User: What chemical problem does this site on a Flavobacteriaceae acid protease pose for a nanobody?

Expert: It mixes acidic side chains, lysines and small hydrophobic patches across a short helix and neighboring strands and loops. A binder has to cover the greasy parts while finding partners for the charges it shields from water. All structures and binding outcomes here are predicted, and none is measured.

User: The target sequence is: MKFVKKNLSKTNNTFLKDLLNKQQFVKVKLYKIKTQHLICFGSINNVKATFLIDTGASNSCISLENIDVYDLKTEGEKFEASGASDKKMEAILSKECKFKLGRFSMKKQKFVLLDLNHINSLLESQNVKKINGIIGAEFLKATKAIIDYNNLDLFLKI

The starting nanobody is: QVQLQESGGGVVGPGGSLRLACAFSGRTDSIHRMAWFRQTPGEERDFVAAISLSGGSTSYGDFVEGRFTITRDNAKNTVNLQMNFLKPEDTADYYCAATVPAGRYIFKRYWGQGTQVTVSS

Computed backbone of the complex, before any changes:
Amino acid sequence: MKFVKKNLSKTNNTFLKDLLNKQQFVKVKLYKIKTQHLICFGSINNVKATFLIDTGASNSCISLENIDVYDLKTEGEKFEASGASDKKMEAILSKECKFKLGRFSMKKQKFVLLDLNHINSLLESQNVKKINGIIGAEFLKATKAIIDYNNLDLFLKI
Amino acid sequence: QVQLQESGGGVVGPGGSLRLACAFSGRTDSIHRMAWFRQTPGEERDFVAAISLSGGSTSYGDFVEGRFTITRDNAKNTVNLQMNFLKPEDTADYYCAATVPAGRYIFKRYWGQGTQVTVSS
Repeated sequence: MKFVKKNLSKTNNTFLKDLLNKQQFVKVKLYKIKTQHLICFGSINNVKATFLIDTGASNSCISLENIDVYDLKTEGEKFEASGASDKKMEAILSKECKFKLGRFSMKKQKFVLLDLNHINSLLESQNVKKINGIIGAEFLKATKAIIDYNNLDLFLKI
Repeated sequence: QVQLQESGGGVVGPGGSLRLACAFSGRTDSIHRMAWFRQTPGEERDFVAAISLSGGSTSYGDFVEGRFTITRDNAKNTVNLQMNFLKPEDTADYYCAATVPAGRYIFKRYWGQGTQVTVSS
């Protein structure tokens, strides 16, 4: 079905953006993919990355297989994690790294490093490009995140 | 110490092909993984491809879409990137990188100086 634009949509975006800008929020563009998931683009240590926004994930994650691609350092001992599959997954915590989502930037983000192949296999089965990481609840809470589904915007407080 | 030298860059028309090579020297027995990155002015680096030197497993960036192939020649200490069906958006500086383990989940990264690829009519 065709989407119908409304003047209300434009008015709401301007009001919300202006209000949140005064509150030190930065707007990050979201994209809805074929599976109805929300993604955004950013970088880890100055290397481009695609992130899935998942309010149901407790921790933000990056694919373990590519820690050298993103120049990620690790800390602590490896541990086992359970995903949606019954398979046990090896995980380890990253040290603090440089992290960007659109214009939002921070120097001290940590990620759980684990295998994301099960998620990317699902996306591939729907002809959707793979993701490199997941933005989870810990980050969204820490940045007082607001997701605007009408305008596909993510607002993050500095 | 690892030294990397890229070659094979140049100018090619849309749909054309180029073969990049990365020669590596020094402590080459310590290299775990070789990779290609690319960068255009004003943008952050984009991951292109990687290959493990022991097992030969490969990984590609999403934008590659089957057009590029990374291979290794352990006898010549080189890694090659065959680039087919080139598009104007593939225009960038291409960098070779080596990953050398320095402990459990610890590594050092070495970079070449880059080679320019230009795709234009």

Numbering runs sequentially along each chain, without an antibody scheme. Each trial alters the best design so far, the parent. The first makes the nanobody replacements R33S, T99R and F107Y. In CDR1, R33 forms a salt bridge with target D68 and a hydrogen bond to the E65 backbone. In CDR3, T99 hydrogen-bonds to D68, and F107 lies against target I67, D68, D71 and L72. What happens?

Expert: The variant is a poorer predicted binder, with no reliable placement on the target. The new arginine apparently cannot make up for disturbing D68's partners, though no single replacement can be blamed.

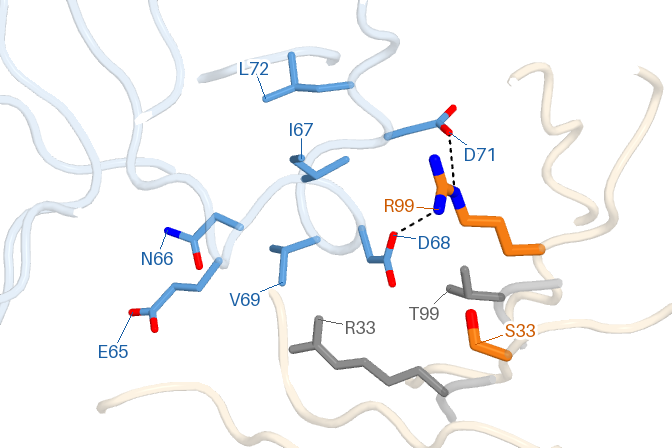
T99R and R33S near target E65, D68 and V69, with old side chains gray, new ones orange and target residues blue. In every panel, a dashed line is a polar contact in that particular model; the text follows the consensus of the predictions, so the two can differ.

User: What about R33L, Y105F and F107I? In CDR3, Y105 rests against target T74, K78 and I92, hydrogen-bonding to E90 and, through its backbone, to T74.

Expert: The calculation strongly disfavors them, and the pose is uncertain. Leucine cannot pair with D68 and phenylalanine lacks tyrosine's hydroxyl, so lost polar bonds may be responsible.

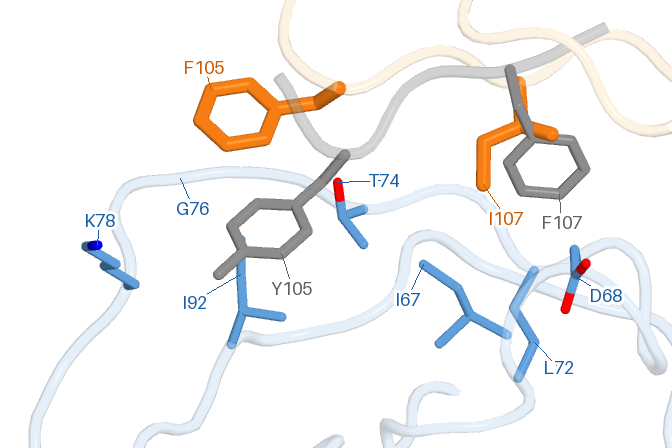
Y105F and F107I overlaid on the parent's pose, near target I67, D68, T74 and I92.

User: Next are R104E and R109D in CDR3. R104 sits near the like-charged target K78, while R109 touches D68 and hydrogen-bonds to its backbone.

Expert: This is a much poorer predicted binder, without a dependable pose. Any relief near K78 may be outweighed by placing an acid beside D68.

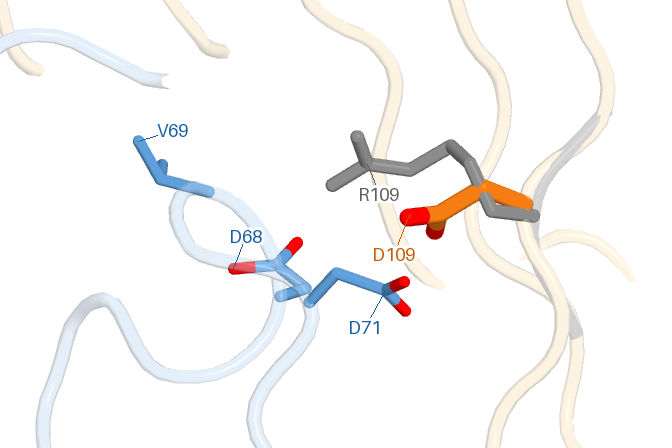
R109D overlaid on the parent's pose, near target D68, V69 and D71.

User: And R33Y with F107Y, changing two residues that touch target D68?

Expert: The pair is heavily disfavored by the calculation, which settles on no clear arrangement. Tyrosine can donate a hydrogen bond, but probably cannot stand in for R33's charge.

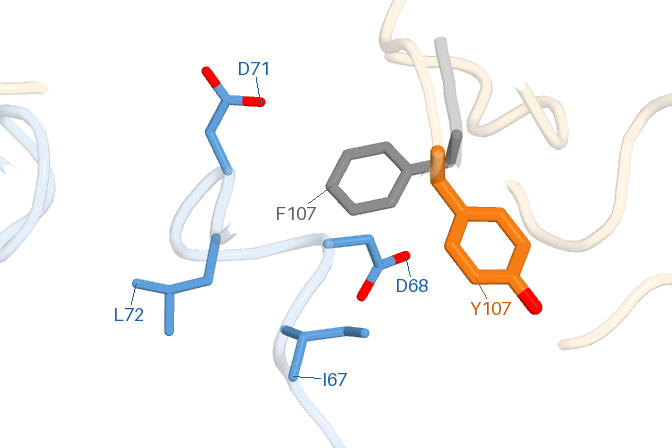
F107Y overlaid on the parent's pose, near target I67, D68, D71 and L72.

User: How do R33K, T99P and R109L fare? All three original residues bond to target D68.

Expert: They give a far poorer predicted binder that cannot be placed with confidence. Lysine keeps the charge, but proline and leucine side chains donate no hydrogen bonds, which plausibly leaves D68 short of partners.

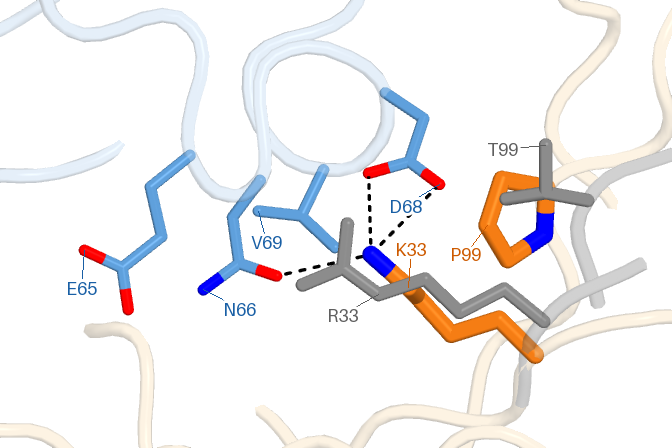
R33K and T99P near target E65, N66, D68 and V69.

User: T99Y, Y105F and F107L keep R33 but change the residues bonding to target D68 and E90 and covering I67. The result?

Expert: The calculation strongly disfavors this set, and no trustworthy pose emerges. Keeping R33 is not enough. Crowding at 99 or the missing hydroxyl at 105 could contribute.

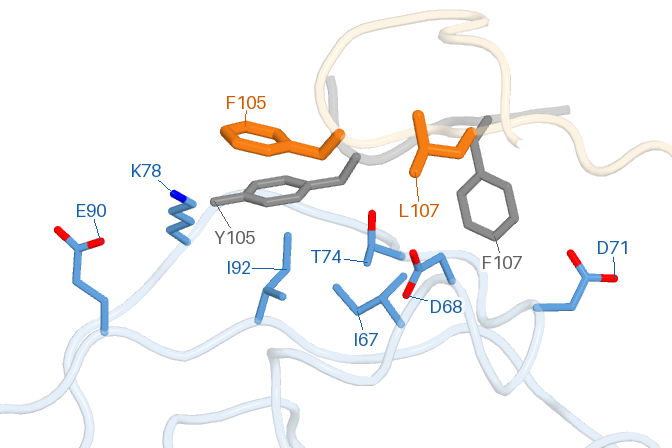
Y105F and F107L near target I67, D68, E90 and I92.

User: What of R33N, T99L and Y105L, at positions that bond to target D68 and E90?

Expert: The variant is a much poorer predicted binder, and its docking is unresolved. Losing a charge and two hydroxyls probably leaves those acids poorly matched.

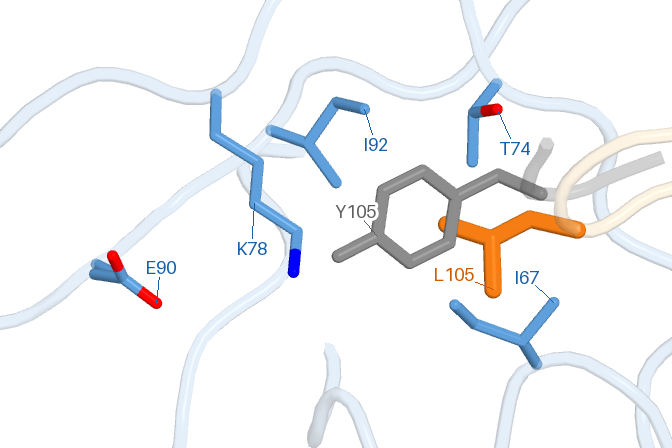
Y105L near target I67, T74, K78, E90 and I92.

User: Suppose R33H accompanies Y105S, changing the partners of target D68 and E90?

Expert: That is disfavored by the calculation, again with an uncertain pose. Histidine is mostly neutral, and serine's hydroxyl likely lacks the reach of tyrosine's.

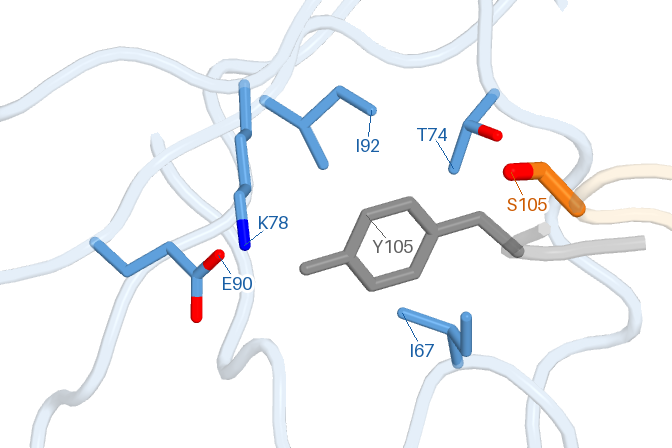
Y105S overlaid on the parent's pose, near target T74, E90 and I92.

User: R33L and R104L replace the arginines beside target D68 and K78. What follows?

Expert: A far poorer predicted binder results, with no convincing placement. Removing possible repulsion from K78 apparently does not offset losing the D68 salt bridge.

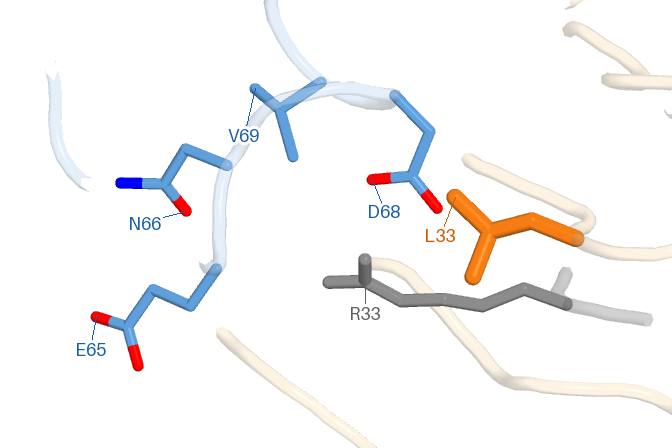
R33L near target E65, N66, D68 and V69.

User: How about D29S in CDR1 and P101K in CDR3? Neither original residue touches the target consistently.

Expert: The pair is strongly favored by the calculation and becomes the parent. Neither new residue makes a steady contact, and Y105 loses its packing against target K78, so direct contacts don't explain the gain. Altered loop shape or added positive charge might. In this parent, R104 forms a salt bridge with target E90.

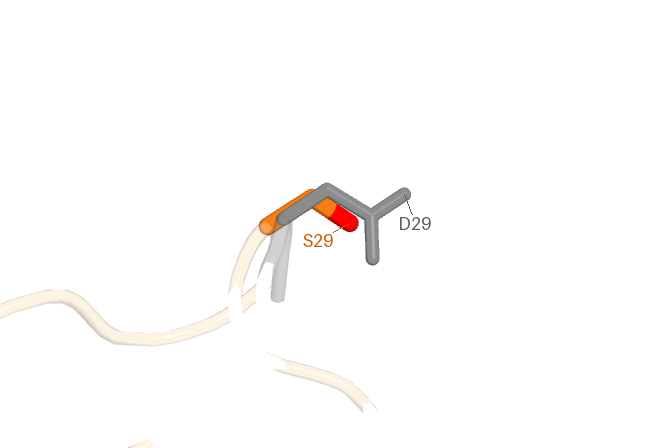
D29S, with no target residue close enough to be drawn.

User: Next come T99I and Y105V. T99 still hydrogen-bonds to target D68. Y105 now lies against L64, I67, T74 and I92, keeping its bonds to T74 and E90.

Expert: This is a much poorer predicted binder. I99 touches D68 without a hydrogen bond, and V105 only grazes T74. Elsewhere, R33 gains a bond to target N66, but F107 leaves I67 and R109 loses its bond to D68. Hydrophobic bulk alone seems a poor substitute for the hydroxyls and the ring.

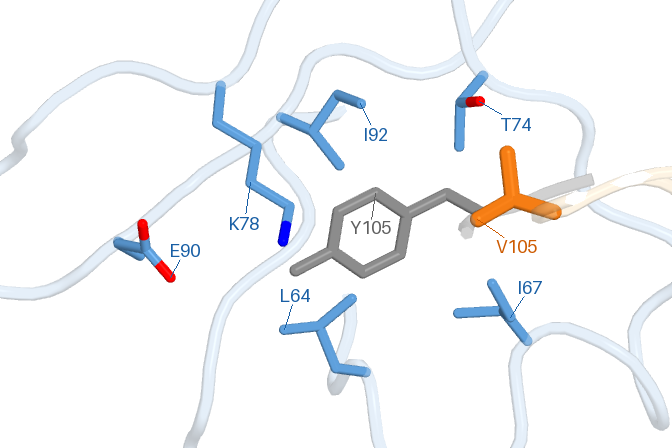
Y105V near target L64, I67, T74, E90 and I92.

User: And R33T with Y105I, replacing the salt bridge partner of target D68 and the ring beside I92?

Expert: The calculation heavily disfavors them and finds no reliable pose. Both side chains are shorter, and probably neither can serve the acid its predecessor reached.

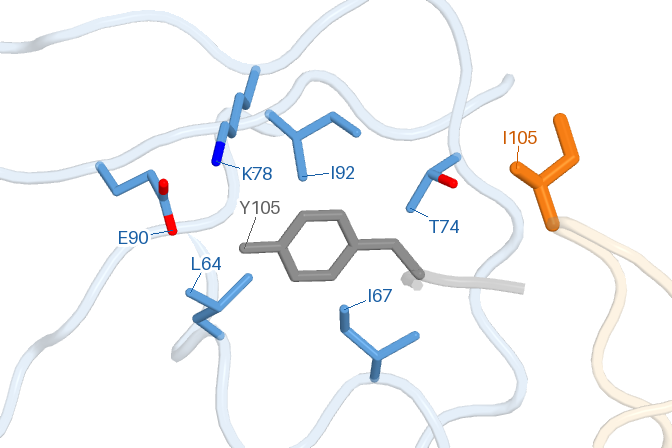
Y105I overlaid on the parent's pose, near target L64, I67, E90 and I92.

User: What about R104N and R109Q? R104 pairs with target E90 near K78, and R109 bonds to the D68 backbone.

Expert: They make a poorer predicted binder. Q109 preserves the backbone bond, but N104 has no lasting contact, and Y105 loses its bond to E90 while regaining contact with K78. The weakened hold on E90 is a likely cost.

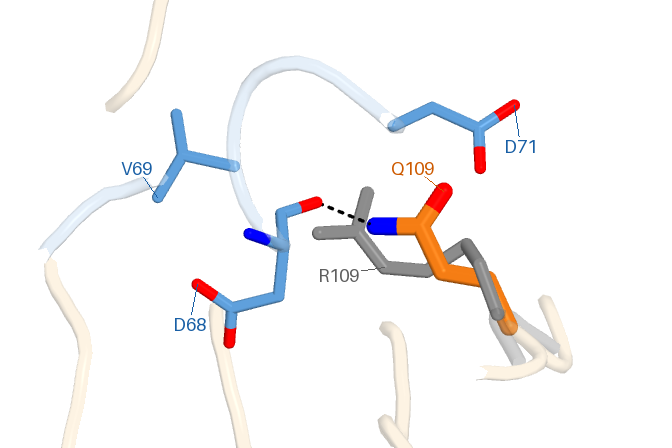
R109Q near target D68, V69 and D71.

User: R104K and F107M come next. R104 pairs with target E90, while F107 now covers I67 and bonds through its backbone to K73.

Expert: This combination is disfavored by the calculation. K104 makes no steady contact, M107 merely brushes K73, and Y105 loses its I67 packing and its bonds to T74 and E90. The phenyl ring may brace the loop in a way flexible methionine cannot.

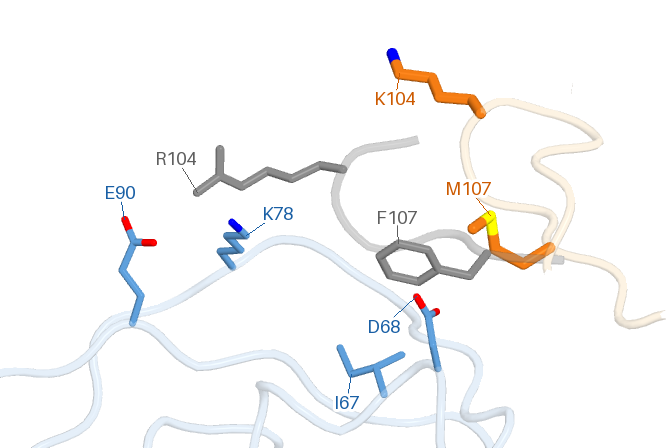
F107M and R104K near target I67, D68, K78 and E90.

User: What if R104K, at that same E90 contact, is paired with H32Y in CDR1, where histidine has no regular target contact?

Expert: The variant is a better predicted binder and becomes the parent. K104 keeps the E90 salt bridge, still near K78, while Y32 makes no steady contact. The contacts don't explain the improvement, but lysine is tolerated here, which points toward F107M as the previous trial's problem.

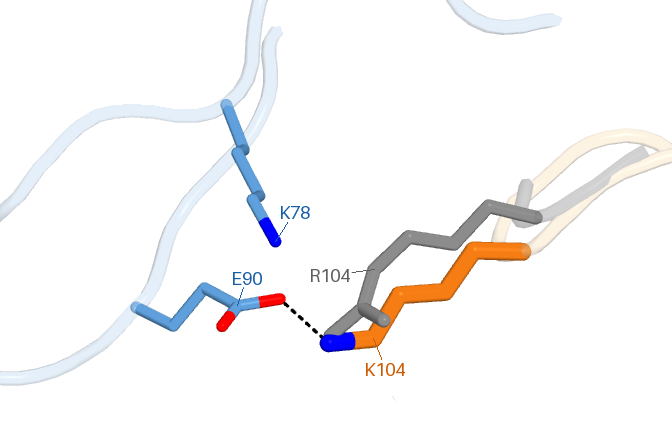
R104K near target K78 and E90.

User: Now take A102R and K104R in CDR3. A102 has no consistent target contact, and K104 pairs with E90.

Expert: The calculation rates this about level with the parent, which is retained. R102 finds no steady partner, and R104 stays near K78 without the E90 salt bridge. That bridge may therefore be dispensable, unless the replacements offset each other.

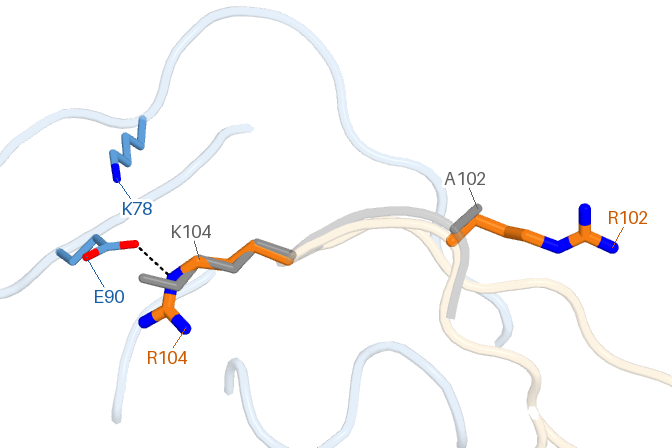
K104R and A102R near target K78 and E90.

User: And S52R in CDR2, with T99S and A102R? Of the old residues, only T99 steadily touches the target, at D68.

Expert: The calculation favors this set, and it is carried forward. S99 keeps both the packing and the hydrogen bond with D68, presumably because a small hydroxyl side chain suffices. Neither arginine makes a steady contact, so the source of the gain is unclear.

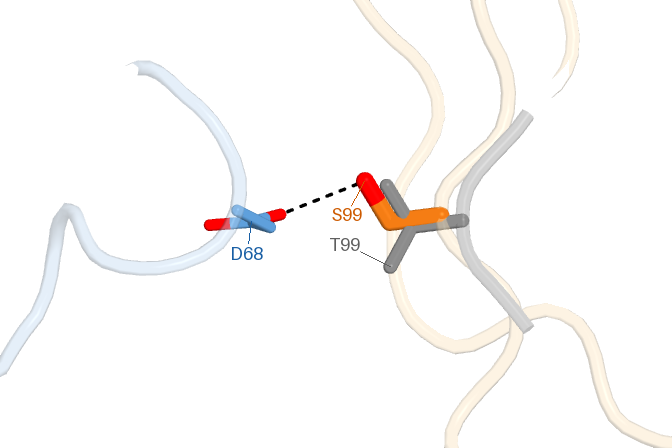
T99S beside target D68.

User: Which design is best overall?

Expert: The one carrying D29S, H32Y, S52R, T99S, P101K, A102R and R104K. It is a far better predicted binder than the start, with a confidently modelled interface.

Its sequence is: QVQLQESGGGVVGPGGSLRLACAFSGRTSSIYRMAWFRQTPGEERDFVAAIRLSGGSTSYGDFVEGRFTITRDNAKNTVNLQMNFLKPEDTADYYCAASVKRGKYIFKRYWGQGTQVTVSS

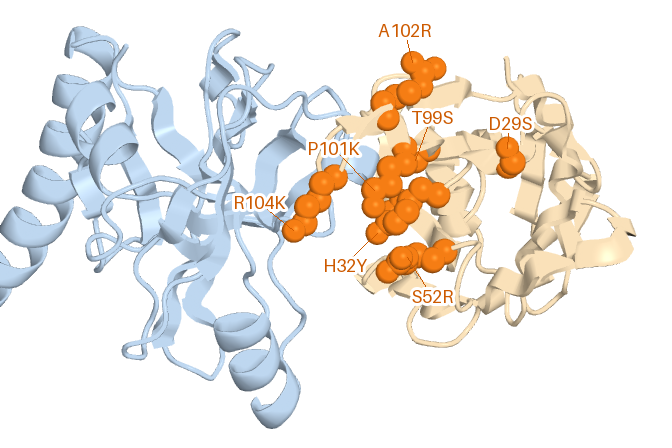
The final complex, with the target pale blue, the nanobody pale orange and side chains that differ from the start as orange spheres.

User: So what does this target want from a binder?

Expert: The predictions favor surrounding target D68 with hydrogen-bond donors: arginine at nanobody position 33, a small hydroxyl side chain at 99, and R109 reaching the backbone. They favor tyrosine at 105, covering target L64, I67 and I92 while bonding to E90, phenylalanine at 107 against I67, and lysine or arginine at 104 near E90.

The nanobody framework, never varied, supplies the rest of the modelled interface. Its F37 and F47 cover target V69, its R45 backbone pairs with N46 and K48, and its E43, E44 and E65 meet target K48, K100 and K129 respectively.

Every trial replacing R33, Y105 or F107 is disfavored, as are those with bulky residues or proline at 99, or an acid at 109. Since replacements always come in groups, these cautions are inferences. The predictions favor preserving that core and varying nearby loop positions that have no steady target contact.